The target is an HTH cro/C1-type domain-containing protein from Alphaproteobacteria.

Target sequence: MQNKSKSQTTTNPDWLHNSHAGELLLSEFMEPLGMDAAALAKALGVSARQIQAVIDGDADMDADLDLRLARYFRMSEGFFLGLQLDYELLEAKRVLNGELDRIVPRAA

Starting nanobody, numbered sequentially along the chain: QLQLVESGGGLVQPGGSLRLSCEASGFSLSGYDIGWYRQAPGKQRELVAFITELGGALYADSVKGRFTISRDNAKNTVYLQMNSLRPEDTAIYYCAAHASGEGKFVRYWGKGTPVTVSS

A model of the two together, with the target as the first chain:
Amino acid sequence: MQNKSKSQTTTNPDWLHNSHAGELLLSEFMEPLGMDAAALAKALGVSARQIQAVIDGDADMDADLDLRLARYFRMSEGFFLGLQLDYELLEAKRVLNGELDRIVPRAA
Amino acid sequence: QLQLVESGGGLVQPGGSLRLSCEASGFSLSGYDIGWYRQAPGKQRELVAFITELGGALYADSVKGRFTISRDNAKNTVYLQMNSLRPEDTAIYYCAAHASGEGKFVRYWGKGTPVTVSS
Repeated sequence: MQNKSKSQTTTNPDWLHNSHAGELLLSEFMEPLGMDAAALAKALGVSARQIQAVIDGDADMDADLDLRLARYFRMSEGFFLGLQLDYELLEAKRVLNGELDRIVPRAA
Repeated sequence: QLQLVESGGGLVQPGGSLRLSCEASGFSLSGYDIGWYRQAPGKQRELVAFITELGGALYADSVKGRFTISRDNAKNTVYLQMNSLRPEDTAIYYCAAHASGEGKFVRYWGKGTPVTVSS
């Protein structure tokens, strides 16, 4: 049965495809369980401020938090860091705006 | 119109294998993170595998080592290879493409493909 968020019938061209790990933490893990930052922080043994900063995109996902989240939500270790890694590389590529093309790969 | 279509489900014996496909039409998967989810009767839908835009493959504990998610952007398709299947893997399997913008996060869902592992 599905009675979750409505699906989109059109794509908004201004929407970012690159989601911060905190957005995915909120949408895929917390919201389905009706969980707020305080409840999650208590379960993980961390501060609610840290959780709120991550889901707001104001702080990065780090290894300590990844291990706590992976254990709690039964995901493999590195799951949440992997989301953060992808986000950071894509944002860096956007900022670099083609600068990498000036770097010549070292010949083998 | 955005559309995701899952295929490859069916009936399989314990220990068997299936390969699920999720093909997108109306948009390119290459710019999206893709998740495979499953829902057994009477249970909540759960995320089992996730593949990032850059190809990082991420798994739930319950399937790690048995399931492999991969993407073929040239075919606009994401796969879920399921090996060593168990009766508890019986569920309807869905893929979803993830997007965010304007302070919103949404998923574009497929209609699902049923998998039955008979004990």

All structures and binding outcomes here are computational predictions, and none was measured in an assay.

## Variant 1: T52V

T52, in the binder's CDR2, sat against target D86 and hydrogen-bonded to it. Adding T52V was predicted to weaken binding, and the variant could not be placed reliably on the target. Valine is about the size of threonine but lacks its hydroxyl, which suggests that the hydrogen bond mattered.

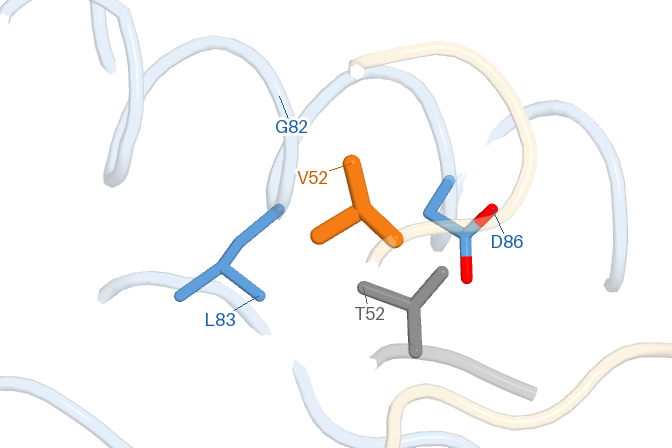
T52V near target G82, L83 and D86, with the old side chain gray, the new one orange and target residues blue. The close-ups each come from a single predicted structure, whose polar contacts are dashed; the description keeps to bonds found in a majority of the models.

## Variant 2: E53N+Y59S

Also in CDR2, E53 rested on target L90, while Y59 hydrogen-bonded through its backbone to target S76. The predicted outcome of E53N+Y59S was a loss relative to the starting design. The binding geometry was uncertain, and neither mutation can be blamed individually.

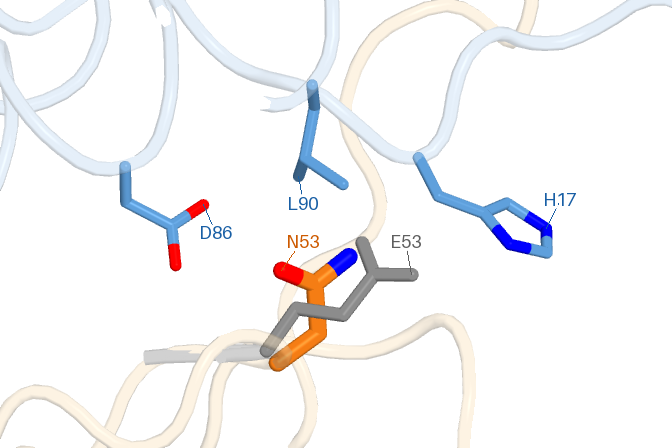
E53N laid onto the earlier design's pose, with target H17, D86 and L90.

## Variant 3: T52Y

T52Y replaced the threonine bonded to target D86 with a bulky aromatic residue. Its computed effect on binding was strongly detrimental, and no dependable complex emerged. Tyrosine has a hydroxyl too, but probably holds it too far out and crowds the target helix.

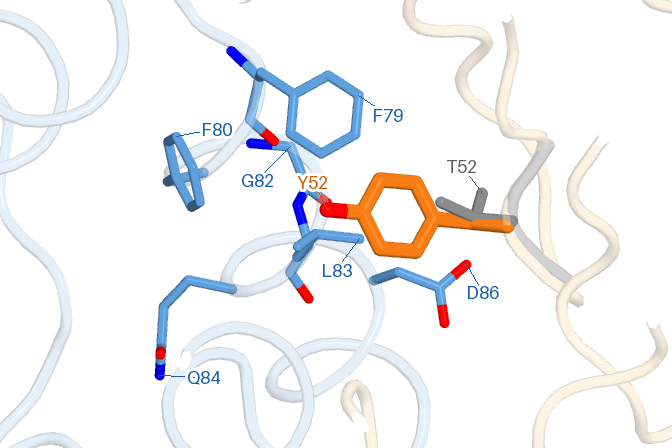
T52Y laid onto the earlier design's pose, with target residues including F79, L83 and D86.

## Variant 4: Y59H

Y59H changed only the residue whose backbone paired with target S76. Modelled engagement fell far below that of the starting design, with no clear binding orientation. Backbone bonds do not explain this, although the tyrosine ring may have helped hold that stretch of the binder in shape.

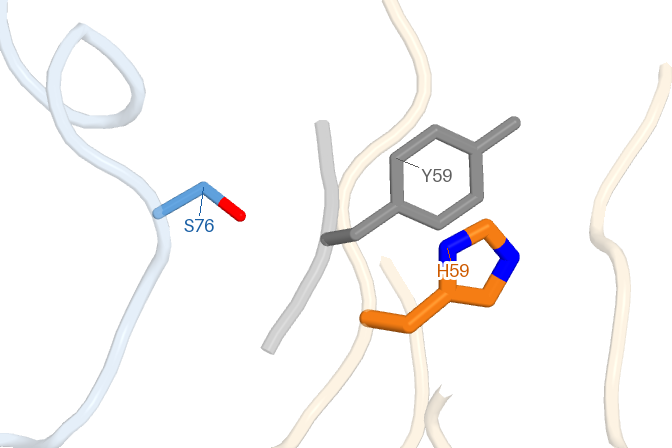
Y59H beside target S76.

## Variant 5: G56R

G56R put a long, positive side chain at a CDR2 position with no lasting target contact. The variant's affinity was estimated to be much higher than the starting design's, making it the best design so far.

R56 lay across target G82, L85 and D86 and formed a salt bridge with D86. Binder D33 also no longer sat close to that like-charged aspartate. Added surface contact and better charge matching probably both helped.

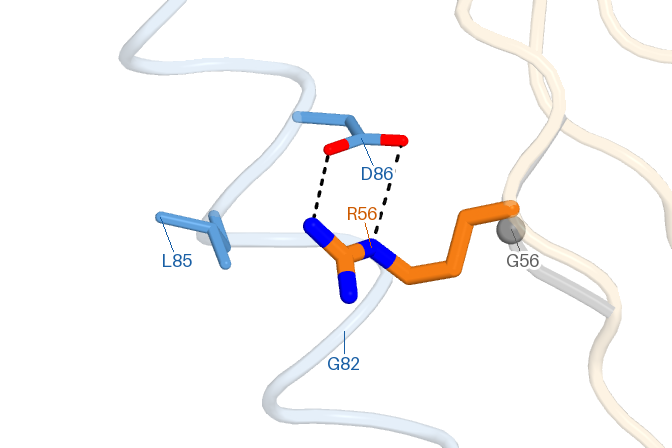
G56R with target G82, L85 and D86.

## Variant 6: G101P

G101, in CDR3, only grazed target D14 and W15. Adding G101P to the G56R design was predicted to tighten binding, and both mutations were carried forward.

The binder shifted, and P101 settled against target W15. Proline may have helped by offering tryptophan a nonpolar ring, by stiffening the loop, or both.

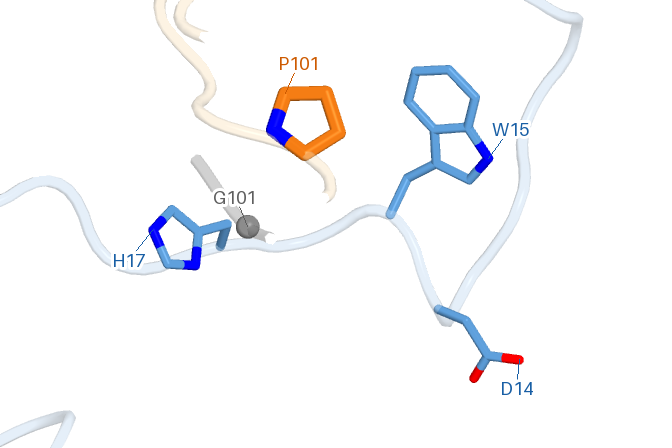
G101P with target D14, W15 and H17.

## Variant 7: E53T+V106P

Binder E53 touched target L90, whereas V106 in CDR3 had no consistent partner. The predicted outcome of E53T+V106P was a loss against the best design so far.

Neither new residue held a target contact. The binder moved, separating its P101 from target W15 and its F105 from target L24. Either the shorter side chain at 53 or a reshaped CDR3 could have been responsible.

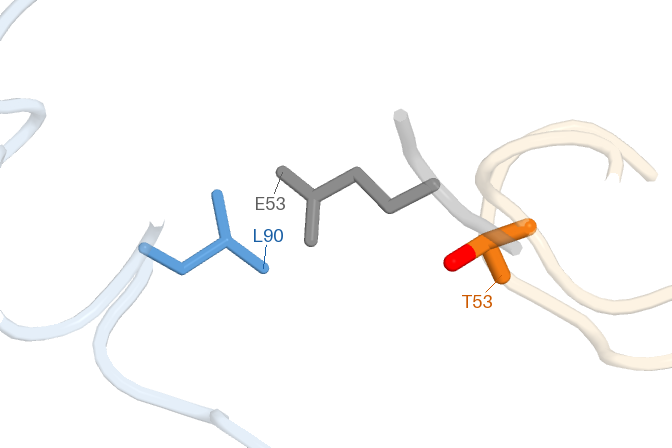
E53T with target L90.

## Variant 8: L58V

L58, in CDR2, covered a nonpolar patch formed by target F79, G82 and L83. The computed effect of L58V on binding was severely detrimental.

V58 reached only F79, and the binder slid into a different position. Valine is hydrophobic too, but was apparently too short to span the patch.

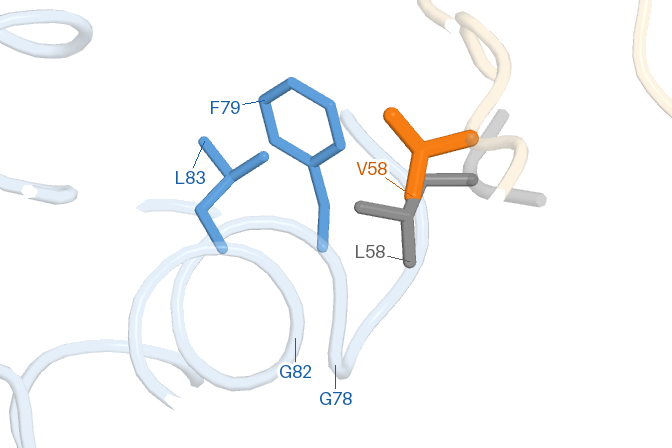
L58V with target G78, F79, G82 and L83.

## Variant 9: S28T

S28T added a methyl group to a CDR1 residue without a regular target contact. Modelled engagement was comparable to that of the best design so far, and the mutation was not kept. T28 likewise stayed off the target, which probably explains the tolerance.

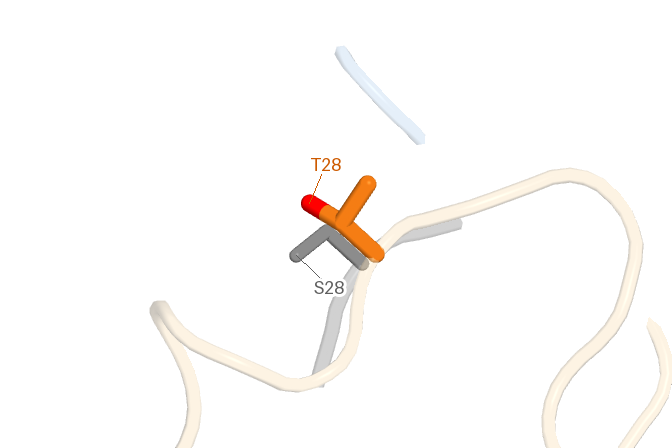
S28T, with no target residue close enough to draw.

## Variant 10: D33W+T52R

D33, in CDR1, had no persistent target contact, while T52 still hydrogen-bonded to target D86. The affinity of D33W+T52R was estimated to be far lower than that of the best design so far.

W33 met target S19 and L24, and R52 bonded to the target backbone at S19 and L83. However, binder F50, H98 and P101 lost contact with target F79, E28 and W15, respectively. The bulky newcomers may have made their contacts at the expense of the surrounding fit.

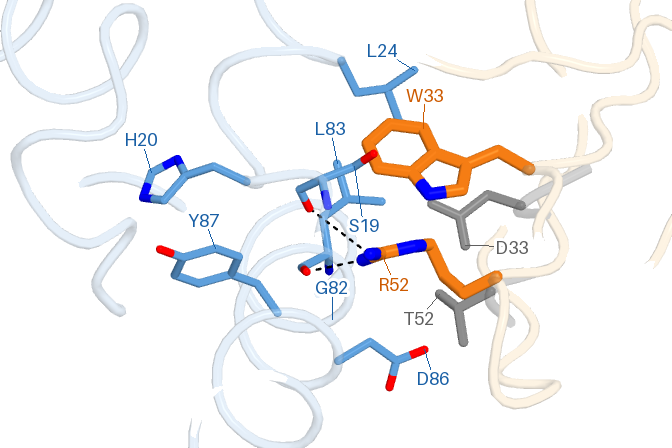
D33W+T52R with target residues including S19, L24, L83 and D86.

## Variant 11: T52N+L54K

Next to T52 and its bond to target D86, binder L54 leaned on target D86, L89 and L90. Adding T52N+L54K was predicted to make binding much weaker.

In the shifted complex, N52 touched target L83 without bonding to D86. K54 touched D86 but neither leucine, and formed no salt bridge. Losing the hydrogen bond, the hydrophobic contact or both could explain the drop.

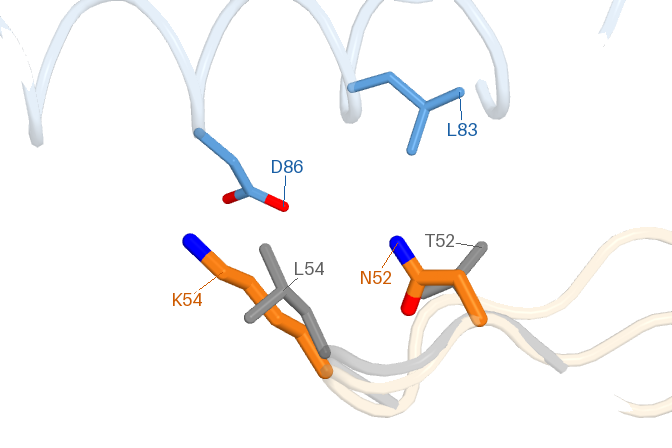
T52N+L54K with target L83 and D86, the old binder laid onto the new pose.

## Variant 12: P101V

P101V replaced the proline resting on target W15. The predicted outcome was essentially no change in engagement, so proline stayed.

V101 only brushed W15, suggesting that close contact there was not essential. Proline and valine both restrict the backbone more than glycine does, which may have mattered more.

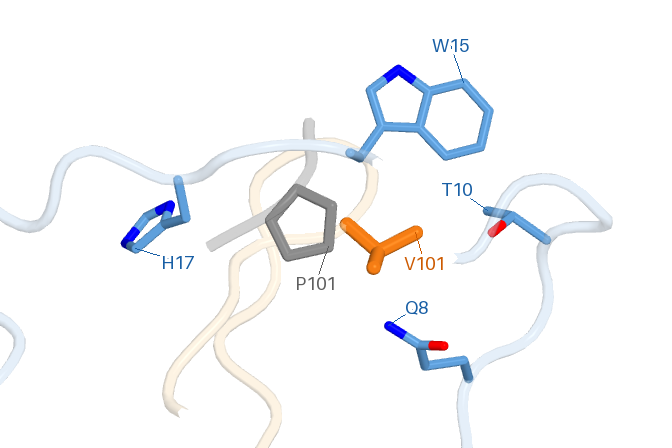
P101V with target Q8, T10, W15 and H17.

## Variant 13: S28T+R107S

Binder S28 remained off the target. R107, in CDR3, formed a salt bridge with target E28 and a hydrogen bond to the backbone of target S27. The computed effect of S28T+R107S on binding was favorable, and both joined G56R+G101P in the best design so far.

S107 hardly reached E28, and binder Y37 lost its hydrogen bond to that residue. But the binder repositioned, bringing framework Q44 and L47 against target L33 and M75, respectively, while its S100 gained a backbone hydrogen bond to target S19. Since S28T alone had been neutral, R107S probably drove the gain, perhaps by making room for a better overall fit.

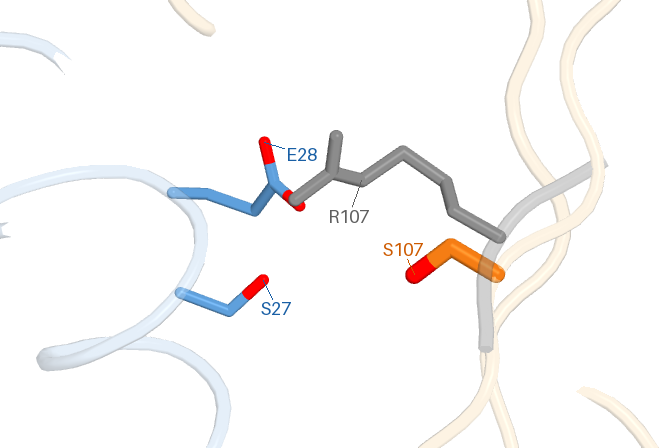
R107S with target S27 and E28.

## Variant 14: F105N

The ring of F105, in CDR3, spread over target S19, E23, L24 and S27. With F105N, modelled engagement was sharply reduced relative to the best design so far.

N105 retained only S27, and binder S100 lost a hydrogen bond to target S19. A small polar side chain probably could not replace the broad aromatic surface.

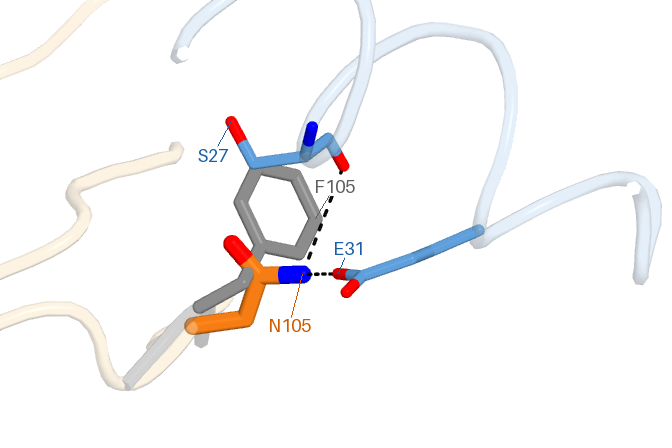
F105N with target S27 and E31, the old binder laid onto the new pose.

## Variant 15: L58W+F105R

L58W+F105R changed both the leucine on target F79, G82 and L83 and the phenylalanine on the patch around target L24. Affinity was estimated to be far below that of the best design so far.

The variant had no trustworthy placement on the target. Tryptophan may have been too large and arginine too polar, but their effects cannot be separated.

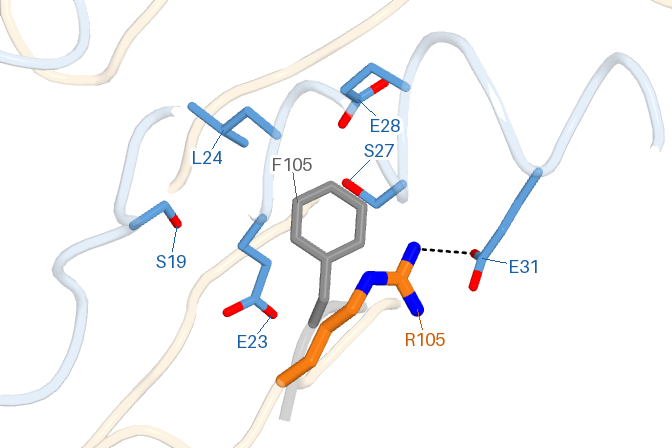
F105R with target residues including S19, E23, L24 and S27.

## Variant 16: S100I

S100, in CDR3, hydrogen-bonded to target S19 and E23. Adding S100I was predicted to weaken binding greatly.

I100 pressed against target N18, S19 and E23 but made no hydrogen bonds. Nonpolar bulk appeared to be a poor substitute for a hydroxyl in this polar spot.

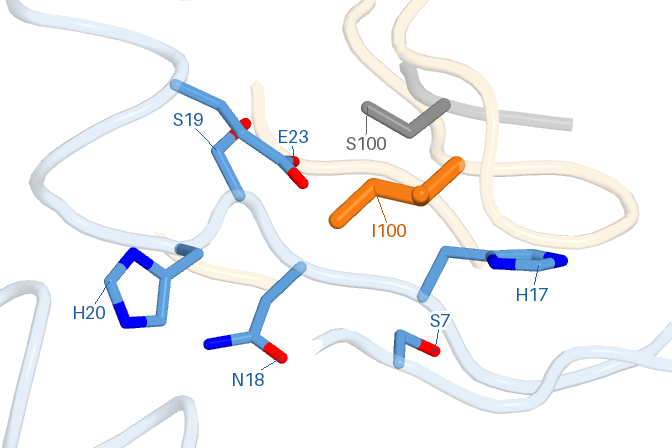
S100I with target residues including N18, S19 and E23.

## Variant 17: L58A

L58A trimmed the side chain covering target F79, G82 and L83 to a methyl group. The predicted outcome was a large loss of engagement.

Like valine, alanine touched only F79, and nearby binder R56 lost contact with target L85. Both shortened side chains point to a need for leucine's reach.

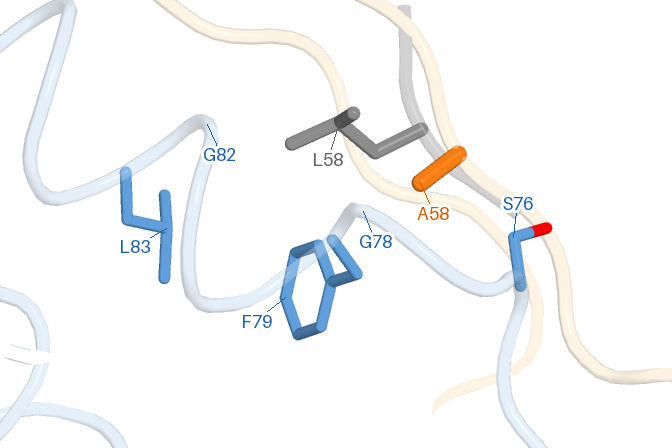
L58A with target S76, G78, F79, G82 and L83.

## Variant 18: L54F+S107G

Binder L54 lay against target D86, L89 and L90, while S107 just skimmed target E28. The computed effect of L54F+S107G on binding was strongly detrimental.

Neither replacement kept a target contact. The binder shifted, and its L47 and F50 came away from target F79 and L83, respectively. Phenylalanine may not have fitted leucine's place, though glycine could also have loosened CDR3.

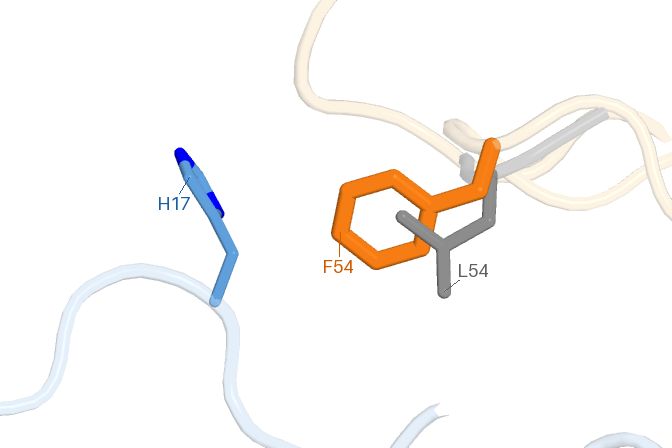
L54F with target H17, the old binder laid onto the new pose.

## What this target wants from a binder

The best design overall carried S28T+G56R+G101P+R107S. It was predicted to bind far better than the starting design, with a confidently modelled interface.

Final sequence: QLQLVESGGGLVQPGGSLRLSCEASGFTLSGYDIGWYRQAPGKQRELVAFITELGRALYADSVKGRFTISRDNAKNTVYLQMNSLRPEDTAIYYCAAHASPEGKFVSYWGKGTPVTVSS

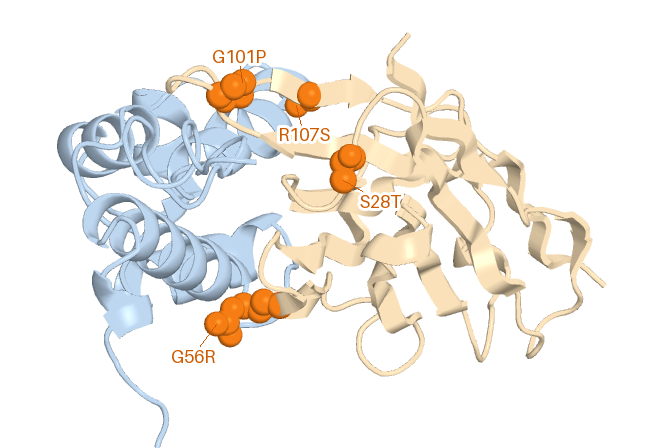
The final complex, with the target pale blue, the binder pale orange and side chains that differ from the start as orange spheres.

The predictions favor a CDR2 closely matched to the target helix around D86. That means a small hydroxyl-bearing threonine at binder position 52 and an arginine at 56 to engage the aspartate. Leucines at 54 and 58 cover target L89 and L90 on one side and F79, G82 and L83 on the other. Binder L47 and F50 extend this hydrophobic surface, though neither was varied, and tyrosine is preferred at 59, beside target S76.

In CDR3, they favor serine at 100 for hydrogen bonds to target S19 and E23, and phenylalanine at 105 over target L24. Proline or valine suits 101, and serine appears preferable to arginine at 107, even at the cost of a salt bridge.

The changes to avoid, by these predictions, are shortening L58, removing the hydroxyl or adding bulk at 52, making 100 hydrophobic and making 105 small and polar. Replacing E53 or L54 also looks risky, although each was changed only alongside another mutation.